# Side-chain replacements in a minibinder for a glycosyltransferase

The starting design is a 63-residue minibinder that lays two strands against a glycosyltransferase from Alphaproteobacteria.

Target sequence: MVSPRLSIFARLPVPGKVKTRLIPALGEEGAARLYARLLAQTVEVARGSGLDFELRVTGGEIAAFHELFGSDVAVVDQGEGDLGSKMARVGAPALLIGSDCPGITAPLLQAAAGALEDRRVVLGPANDGGYYLIGFREPVRFLFGDMAWSTPSVLSETLARLVRHGIGPAVLPELADIDTAEDLAQWPEFE

Starting binder: MKKRYKLQFGSKTYIIEIDEDGKLYVHVDDNSSYYEDDKDFLEKLGISMYLDENGILIIDIKR

Backbone model:
């Protein structure tokens, strides 16, 4: 099997536009700096994984991401539509991750890529009822349409669809995003 | 080195735990404390779970 490409979904770290639930605690600039650190760590982890990777971006110009991460990093605008439409544009084989999860490591990404050698789908469950990672060996557009994104039922509906299609996923350990002050307290290295 | 997963299938939430010896435990997390709701219930739905050689949780679907 061809190794999957890793697509990192990211937003430009603009004060007031990212990590807004942390603004009361950190201010607009502090919340943006926190998100920028999470994104930078995610990119560094991707570099260490040995996977070919790209940033799929929103909230700013592609040139701004090249200024942050270098012109050698592939950067693609996420395009229009909801999150499902944006993920559906990613070609297989692929691993898709967000940029809010400090627990993602290079060994974890390598394990996800390895899982796709024997499984059509790999999932990384988030503790909020979503997923921090989805990987697929072949297109799975049926997982991305008509989904109530940003609800706690995303993982359960994804699993239900996989069951209906007879697809048994590989499942990585559950991880947490940093989104609130309570989440941040569990990661003192990001304070 | 205990691994833990919280997975939702349909209307039920399942807690999957793997202890230090690699033994897998499954139970329903909906105010139920009975382990009888665990692997046997999922197997009747055509769902089985195991760890692969790399320690990754595998969910198998059969009809």
């Amino acid at each position: 099997m061809v190794s999957p490409r890793l697509s990192i979904f990211a937003r430009l770290p603009v004060p007031g536009k990212v990590k807004t639930r942390l603004i009361p605690a950190l201010g607009e600039e502090g919340a943006a700096r926190l998100y920028a650190r999470l994104l930078a760590q995610t990119v560094e982890v991707a570099r260490g994984s040995g996977l070919d990777f790209e940033l799929r971006v929103t909230g700013g110009e592609i040139a701004a991401f090249h200024e942050l991460f270098g012109s050698d990093v592939a950067v693609v605008d996420q395009g229009e539509g909801d999150l499902g439409s944006k993920m559906a544009r990613v070609g297989a084989p692929a691993l898709l991750i967000g940029s809010d999860c400090p627990g993602i490591t290079a060994p974890l990404l390598q394990a996800a890529a390895g899982a796709l050698e024997d499984r059509r789908v790999v999932l990384g469950p988030a503790n909020d009822g979503g997923y921090y990672l989805i990987g697929f060996r072949e297109p799975v557009r049926f997982l991305f349409g008509d989904m109530a994104w940003s609800t706690p039922s995303v993982l359960s509906e994804t699993l239900a669809r996989l069951v209906r299609h007879g697809i048994g996923p590989a499942v990585l350990p559950e991880l947490a995003d940093i989104d609130t002050a309570e989440d941040l307290a569990q990661w003192p290295e990001f304070e | 080195m205990k691994k833990r997963y919280k997975l939702q299938f349909g209307s039920k939430t399942y807690i999957i735990e793997i202890d230090e010896d690699g033994k897998l435990y499954v139970h329903v997390d909906d105010n139920s404390s009975y382990y009888e709701d665990d692997k046997d219930f999922l197997e009747k739905l055509g769902i089985s779970m195991y760890l692969d050689e790399n320690g990754i949780l595998i969910i198998d679907i059969k009809r």

Binder strand 5 runs along a target loop, where Leu57 and Ile59 form backbone hydrogen bonds with the target's Val171 and Pro169. Strand 1 reaches from that loop to the target helix carrying Ser156, Leu159 and Val163. Throughout, residues numbered above 100 are the target's and the rest are the binder's.

All structures and changes in binding come from a computer model judging predicted interfaces, not from measurement. Each mutant is built from and compared with the reference, the best design so far.

## 1. Gln8 to Asn

Gln8 rests against Ser156. What happens when its amide side chain is one carbon shorter?

The modelled interaction stays about the same, and the reference stands. Asn8 only grazes Ser156 and Ala160, while Tyr5 gains a hydrogen bond to the Leu172 backbone. The glutamine's contact seems to matter little.

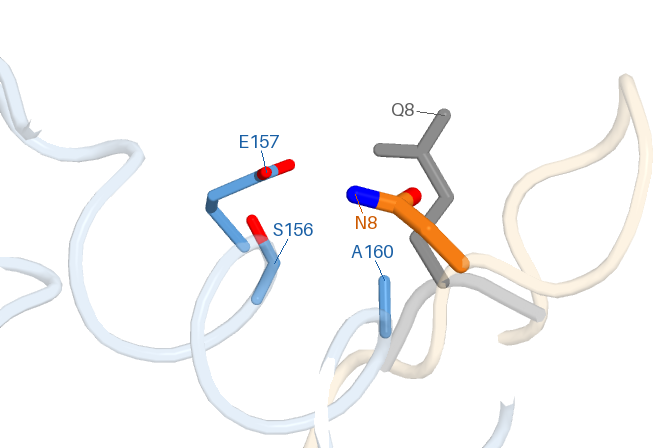
Gln8 to Asn near the target's Ser156, Glu157 and Ala160, with the old side chain gray, the new one orange and target residues blue. Dashes in these pictures mark polar contacts in a single prediction; the text counts only contacts that most of the models share.

## 2. Leu7 to Val, Gln8 to Thr, Leu57 to Ala

Leu7 touches Leu159, Gln8 touches Ser156, and Leu57 lies against Val171. How do three smaller side chains fare?

This mutant underperforms in silico and is dropped. The model cannot place it reliably. Trimming two leucines may remove useful nonpolar surface, but no single replacement can be blamed.

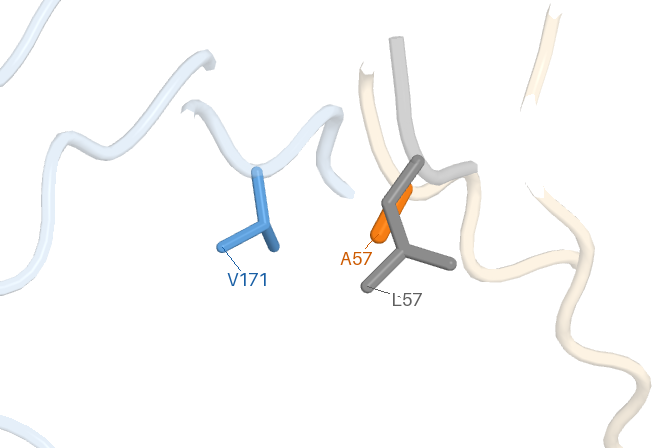
Leu57 to Ala beside the target's Val171.

## 3. Tyr5 to Trp, Phe9 to Val, Leu57 to Phe

Tyr5 covers Val171, Leu172 and Pro173, Phe9 meets Leu159 and Val163, and Leu57 contacts Val171. What follows from redistributing their bulk?

By the model, the mutant is less likely to bind, so the reference stays. Its position on the target is uncertain. All three new side chains are hydrophobic, which suggests that shape matters too.

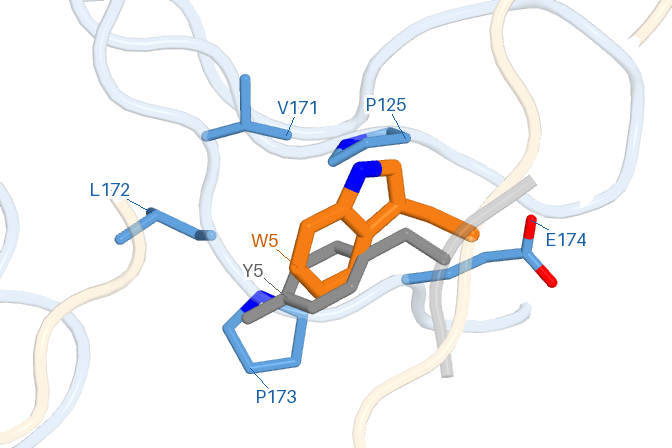
Tyr5 to Trp, overlaid on the reference pose near the target's Pro125 and Val171 through Glu174.

## 4. Phe9 to Ile

What if the ring touching Leu159 and Val163 becomes a branched aliphatic group?

The mutant performs about equally in silico and is not adopted. Ile9 makes no lasting target contact, Tyr5 loses Leu172 and Pro173, and Gln8 loses Ser156. The contacts do not explain why these losses cost so little.

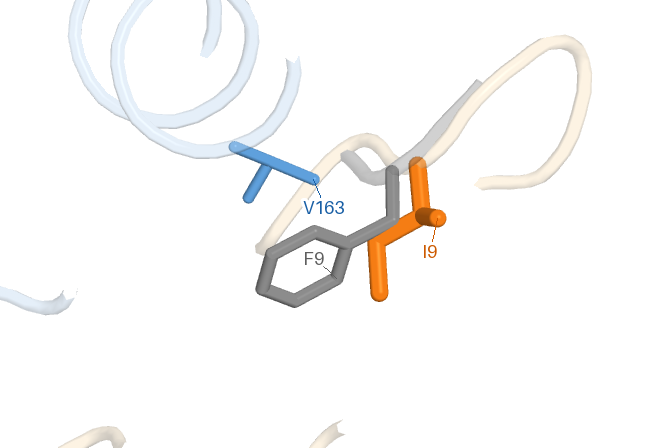
Phe9 to Ile near the target's Val163.

## 5. Ile59 to Ala

Ile59 sits against Pro169 and Val171, and its backbone hydrogen-bonds to Pro169 and Arg119. What does cutting it to a methyl group do?

The modelled interaction gets much weaker, and Ile59 stays. No trustworthy pose emerges. Alanine has the same backbone bonding groups, so the loss probably reflects missing side-chain packing or its poorer preference for strands.

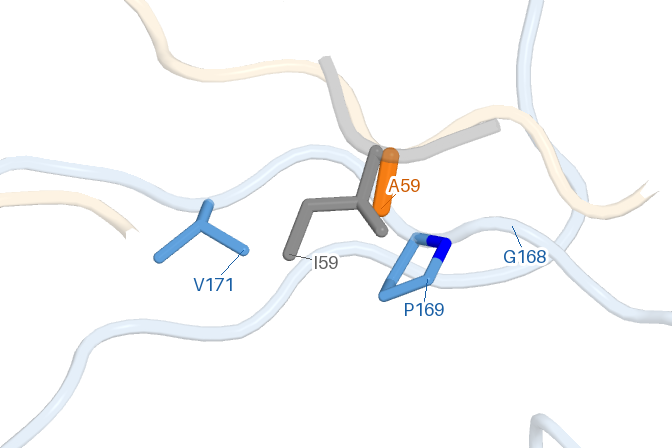
Ile59 to Ala beside the target's Gly168, Pro169 and Val171.

## 6. Lys6 to Asn

Lys6 only brushes Leu155. How does a short, neutral side chain compare?

Binding is about as likely as before, by the model, and the reference is unchanged. Asn6 skims Ser156 and Leu159, so one marginal contact apparently gives way to others.

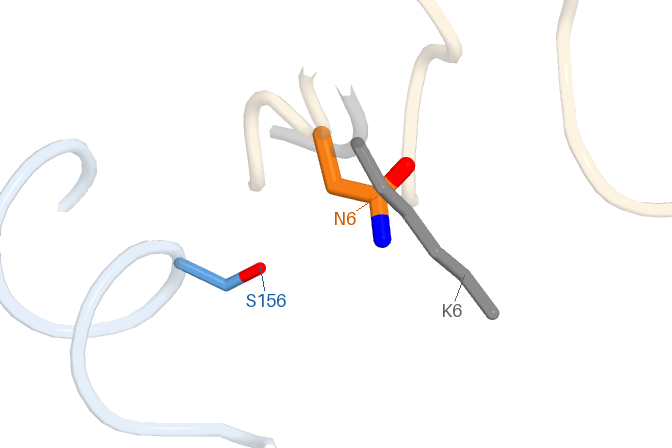
Lys6 to Asn near the target's Ser156.

## 7. Tyr50 to Phe, Leu57 to Glu, Ile58 to Tyr

Tyr50 hydrogen-bonds to Arg119, Leu57 lies against Val171, and Ile58 touches Arg119 and Ala170. What comes of changing their polarity?

The modelled interaction gets weaker, and the mutant is set aside. Its placement is unresolved. The lost hydroxyl, a charge beside nonpolar Val171 or the larger ring at 58 could each contribute.

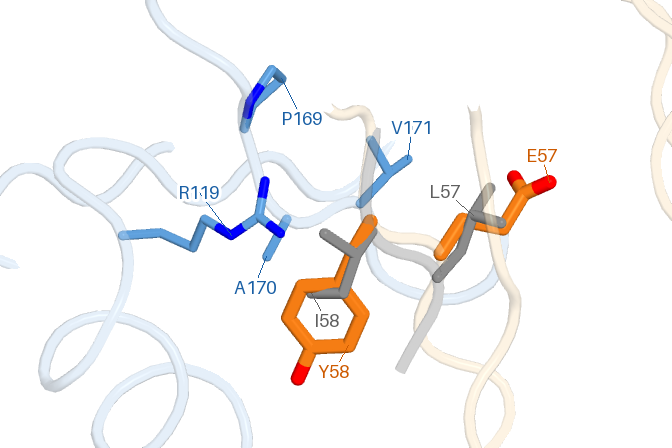
Ile58 to Tyr and Leu57 to Glu near the target's Arg119, Pro169, Ala170 and Val171.

## 8. Ile59 to Gln

How does a polar side chain serve where isoleucine meets Pro169 and Val171?

It underperforms badly in silico and is discarded. Again the model finds no dependable pose. Glutamine has more length than alanine, but its unbranched, amide-tipped chain probably suits this nonpolar patch poorly.

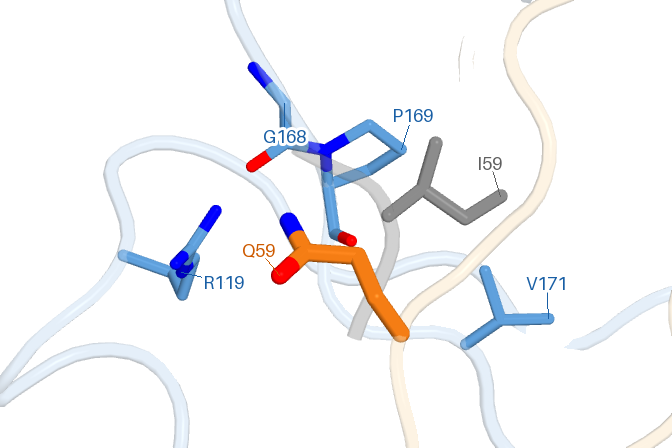
Ile59 to Gln, overlaid on the reference pose near the target's Arg119, Gly168, Pro169 and Val171.

## 9. Lys3 to Arg

Lys3 has no persistent target contact. What happens when its positive charge is carried by arginine instead?

The modelled interaction gets stronger, and this mutant becomes the reference. Arg3 reaches Pro173. Its longer side chain and flat guanidinium group plausibly extend the interface over the proline ring.

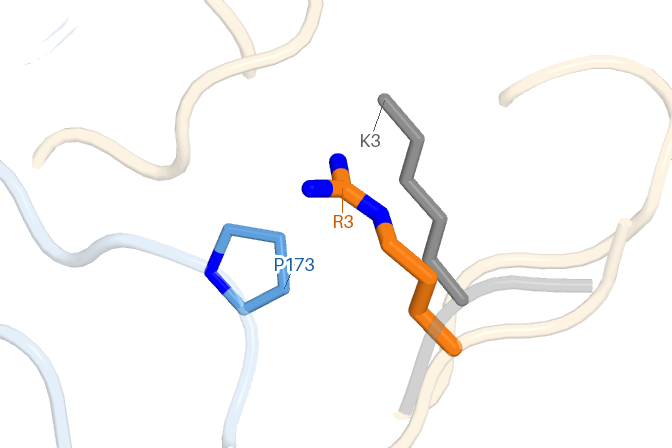
Lys3 to Arg beside the target's Pro173.

## 10. Phe41 to Leu

Phe41, in the binder's helix, makes no stable contact with the target. What does a smaller hydrophobic residue do there?

The mutant outperforms the reference in silico and replaces it, keeping Arg3. Leu41 also stays clear of the target, so contacts offer no explanation. An effect on the binder's own packing is possible.

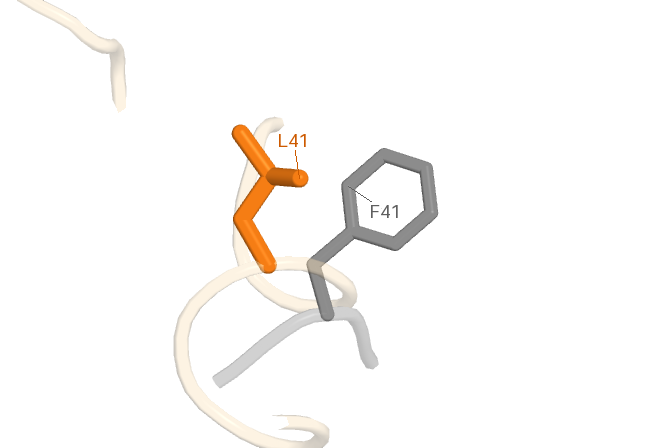
Phe41 to Leu, with no target residue close enough to show.

## 11. Tyr5 to Ile, Leu7 to Ile, Tyr50 to Trp

In this reference, Tyr5 touches Pro125 and Val171 through Pro173 and hydrogen-bonds to the Leu172 backbone. Leu7 meets Leu159, and Tyr50 bonds to Arg119. How does reshaping all three turn out?

The mutant is far less likely to bind, by the model, and is dropped. The binder shifts, and none of the new residues holds a target contact. Gln8 loses Ser156 and Phe9 loses Leu159, while Ile56 gains Ala170 and Ile61 gains Gly168. Strand 1 appears to lose its grip, though the individual causes are inseparable.

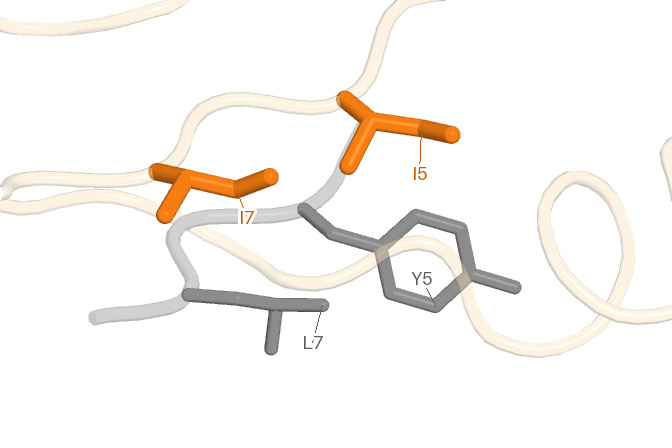
Tyr5 to Ile and Leu7 to Ile, with no target residue close enough to show.

## 12. Ile61 to Val

Ile61 contacts Val163 and Gly166. What is the effect of removing one carbon?

The modelled interaction gets weaker, so Ile61 remains. Val61 keeps both partners and adds Ile167, and Ile56 gains Ala170, but Phe9 loses Leu159 and Ile58 loses Arg119. The cost may lie in this wider rearrangement rather than at valine itself.

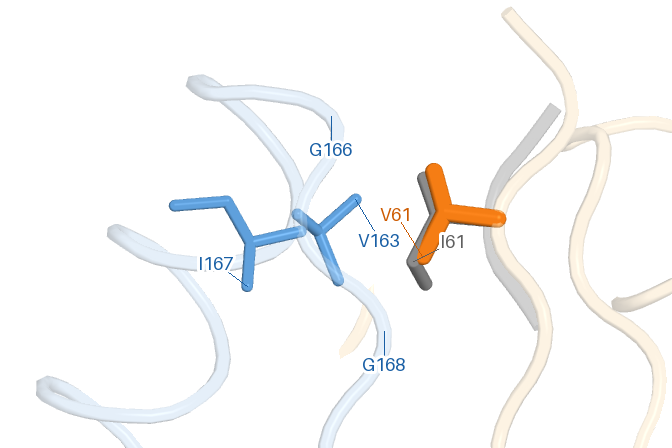
Ile61 to Val among the target's Val163, Gly166, Ile167 and Gly168.

## 13. Tyr5 to Phe, Leu7 to Trp, Ile59 to Leu

Tyr5 spans Pro125 and Val171 through Pro173, Leu7 touches Leu159, and Ile59 meets Pro169 and Val171. How do these hydrophobic alternatives compare?

They underperform by a wide margin in silico, and none is kept. Trp7 spreads across Ser156, Leu159 and Val163, but Phe9 loses Leu159. Phe5 touches Pro125, Leu155 and Val171 without the hydrogen bond to Leu172. Leu59 retains its backbone bonds yet loses Val171. Broader helix coverage may not compensate for a looser hold on the loop.

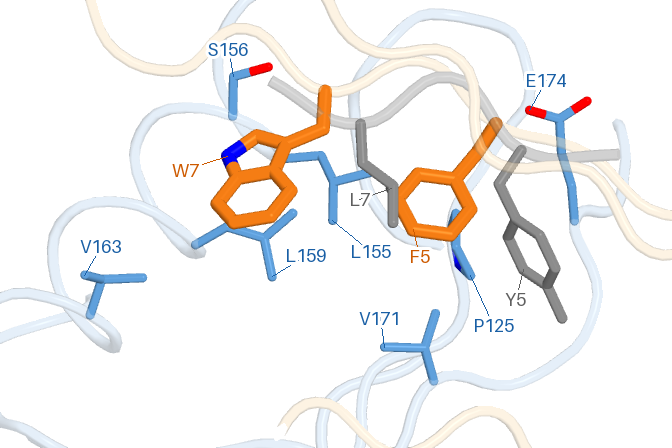
Tyr5 to Phe and Leu7 to Trp near the target's Pro125, Leu155, Ser156, Leu159, Val163 and Val171.

## 14. Phe9 to Pro, Ile59 to Val, Asp60 to Ala

Phe9 touches Leu159 and Val163, Ile59 lies on Pro169 and Val171, and Asp60 forms a salt bridge with Arg119. What does replacing them together do?

Binding becomes much less likely, by the model, and the reference holds. The mutant cannot be placed with confidence. Proline may distort strand 1, valine offers less surface, and alanine cannot form the salt bridge, but their shares are unknown.

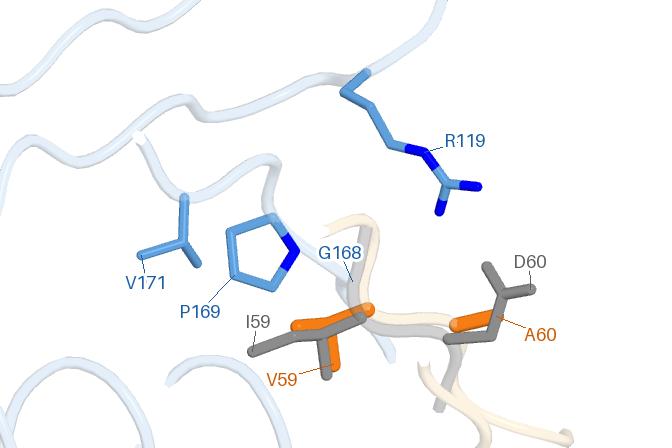
Ile59 to Val and Asp60 to Ala near the target's Arg119, Gly168, Pro169 and Val171.

## 15. Lys6 to Pro, Gln8 to Glu, Ile61 to Val

Lys6 now lacks a consistent contact, Gln8 rests against Ser156, and Ile61 touches Val163 and Gly166. How does this combination fare?

The modelled interaction gets stronger, and all three replacements enter the reference. Pro6 meets Ser156, Glu8 grazes Ala160, and Val61 adds Ile167. Tyr5 trades its packing against Val171 through Pro173 for Leu155 and a hydrogen bond to Glu174, which Arg3 also touches. Strand 1 seems to settle differently. Val61 underperforms in silico alone, so the gain probably involves Pro6, Glu8 or the combination.

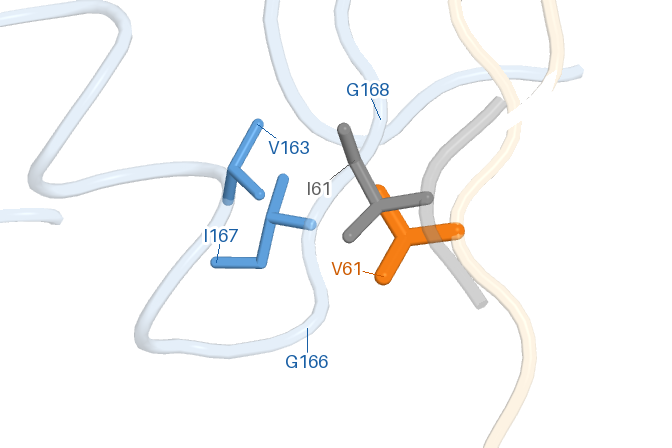
Ile61 to Val with the target's Val163, Gly166, Ile167 and Gly168.

## What the target wants from a binder

The best design carries Arg3, Pro6, Glu8, Leu41 and Val61. It far outperforms the start in silico, with a confidently predicted interface.

Final binder: MKRRYPLEFGSKTYIIEIDEDGKLYVHVDDNSSYYEDDKDLLEKLGISMYLDENGILIIDVKR

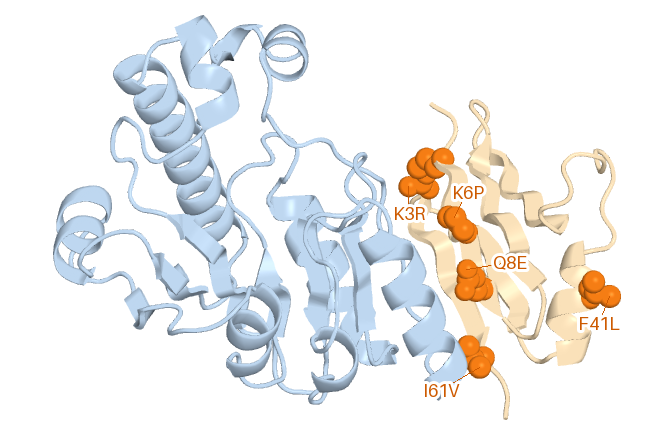
The final complex, with the target pale blue, the binder pale orange and side chains that differ from the start as orange spheres.

The predictions favor a strand paired with the target's Pro169 and Val171, with hydrophobic side chains at binder positions 56 through 59. Isoleucine at 59 has the clearest support: alanine and glutamine each sharply weaken the modelled interaction, as do combinations containing leucine or valine there. The final design also keeps Asp60 paired with Arg119 and a branched aliphatic residue at 61 against Val163.

On strand 1, the model favors arginine at 3, which ends up bonded to the Leu172 backbone. Tyr5 supplies a ring and a hydrogen bond, and Leu7 covers Leu159 and Val163. These two, like Leu57, Ile58 and Asp60, are changed only in groups, so their individual importance is less certain. Positions 6, 8 and 9 tolerate some variation, and leucine is preferred at 41, away from the interface.

The predictions argue against small or polar residues at 59, against reshaping several central contacts at once, and against valine at 61 without the accompanying Pro6 and Glu8.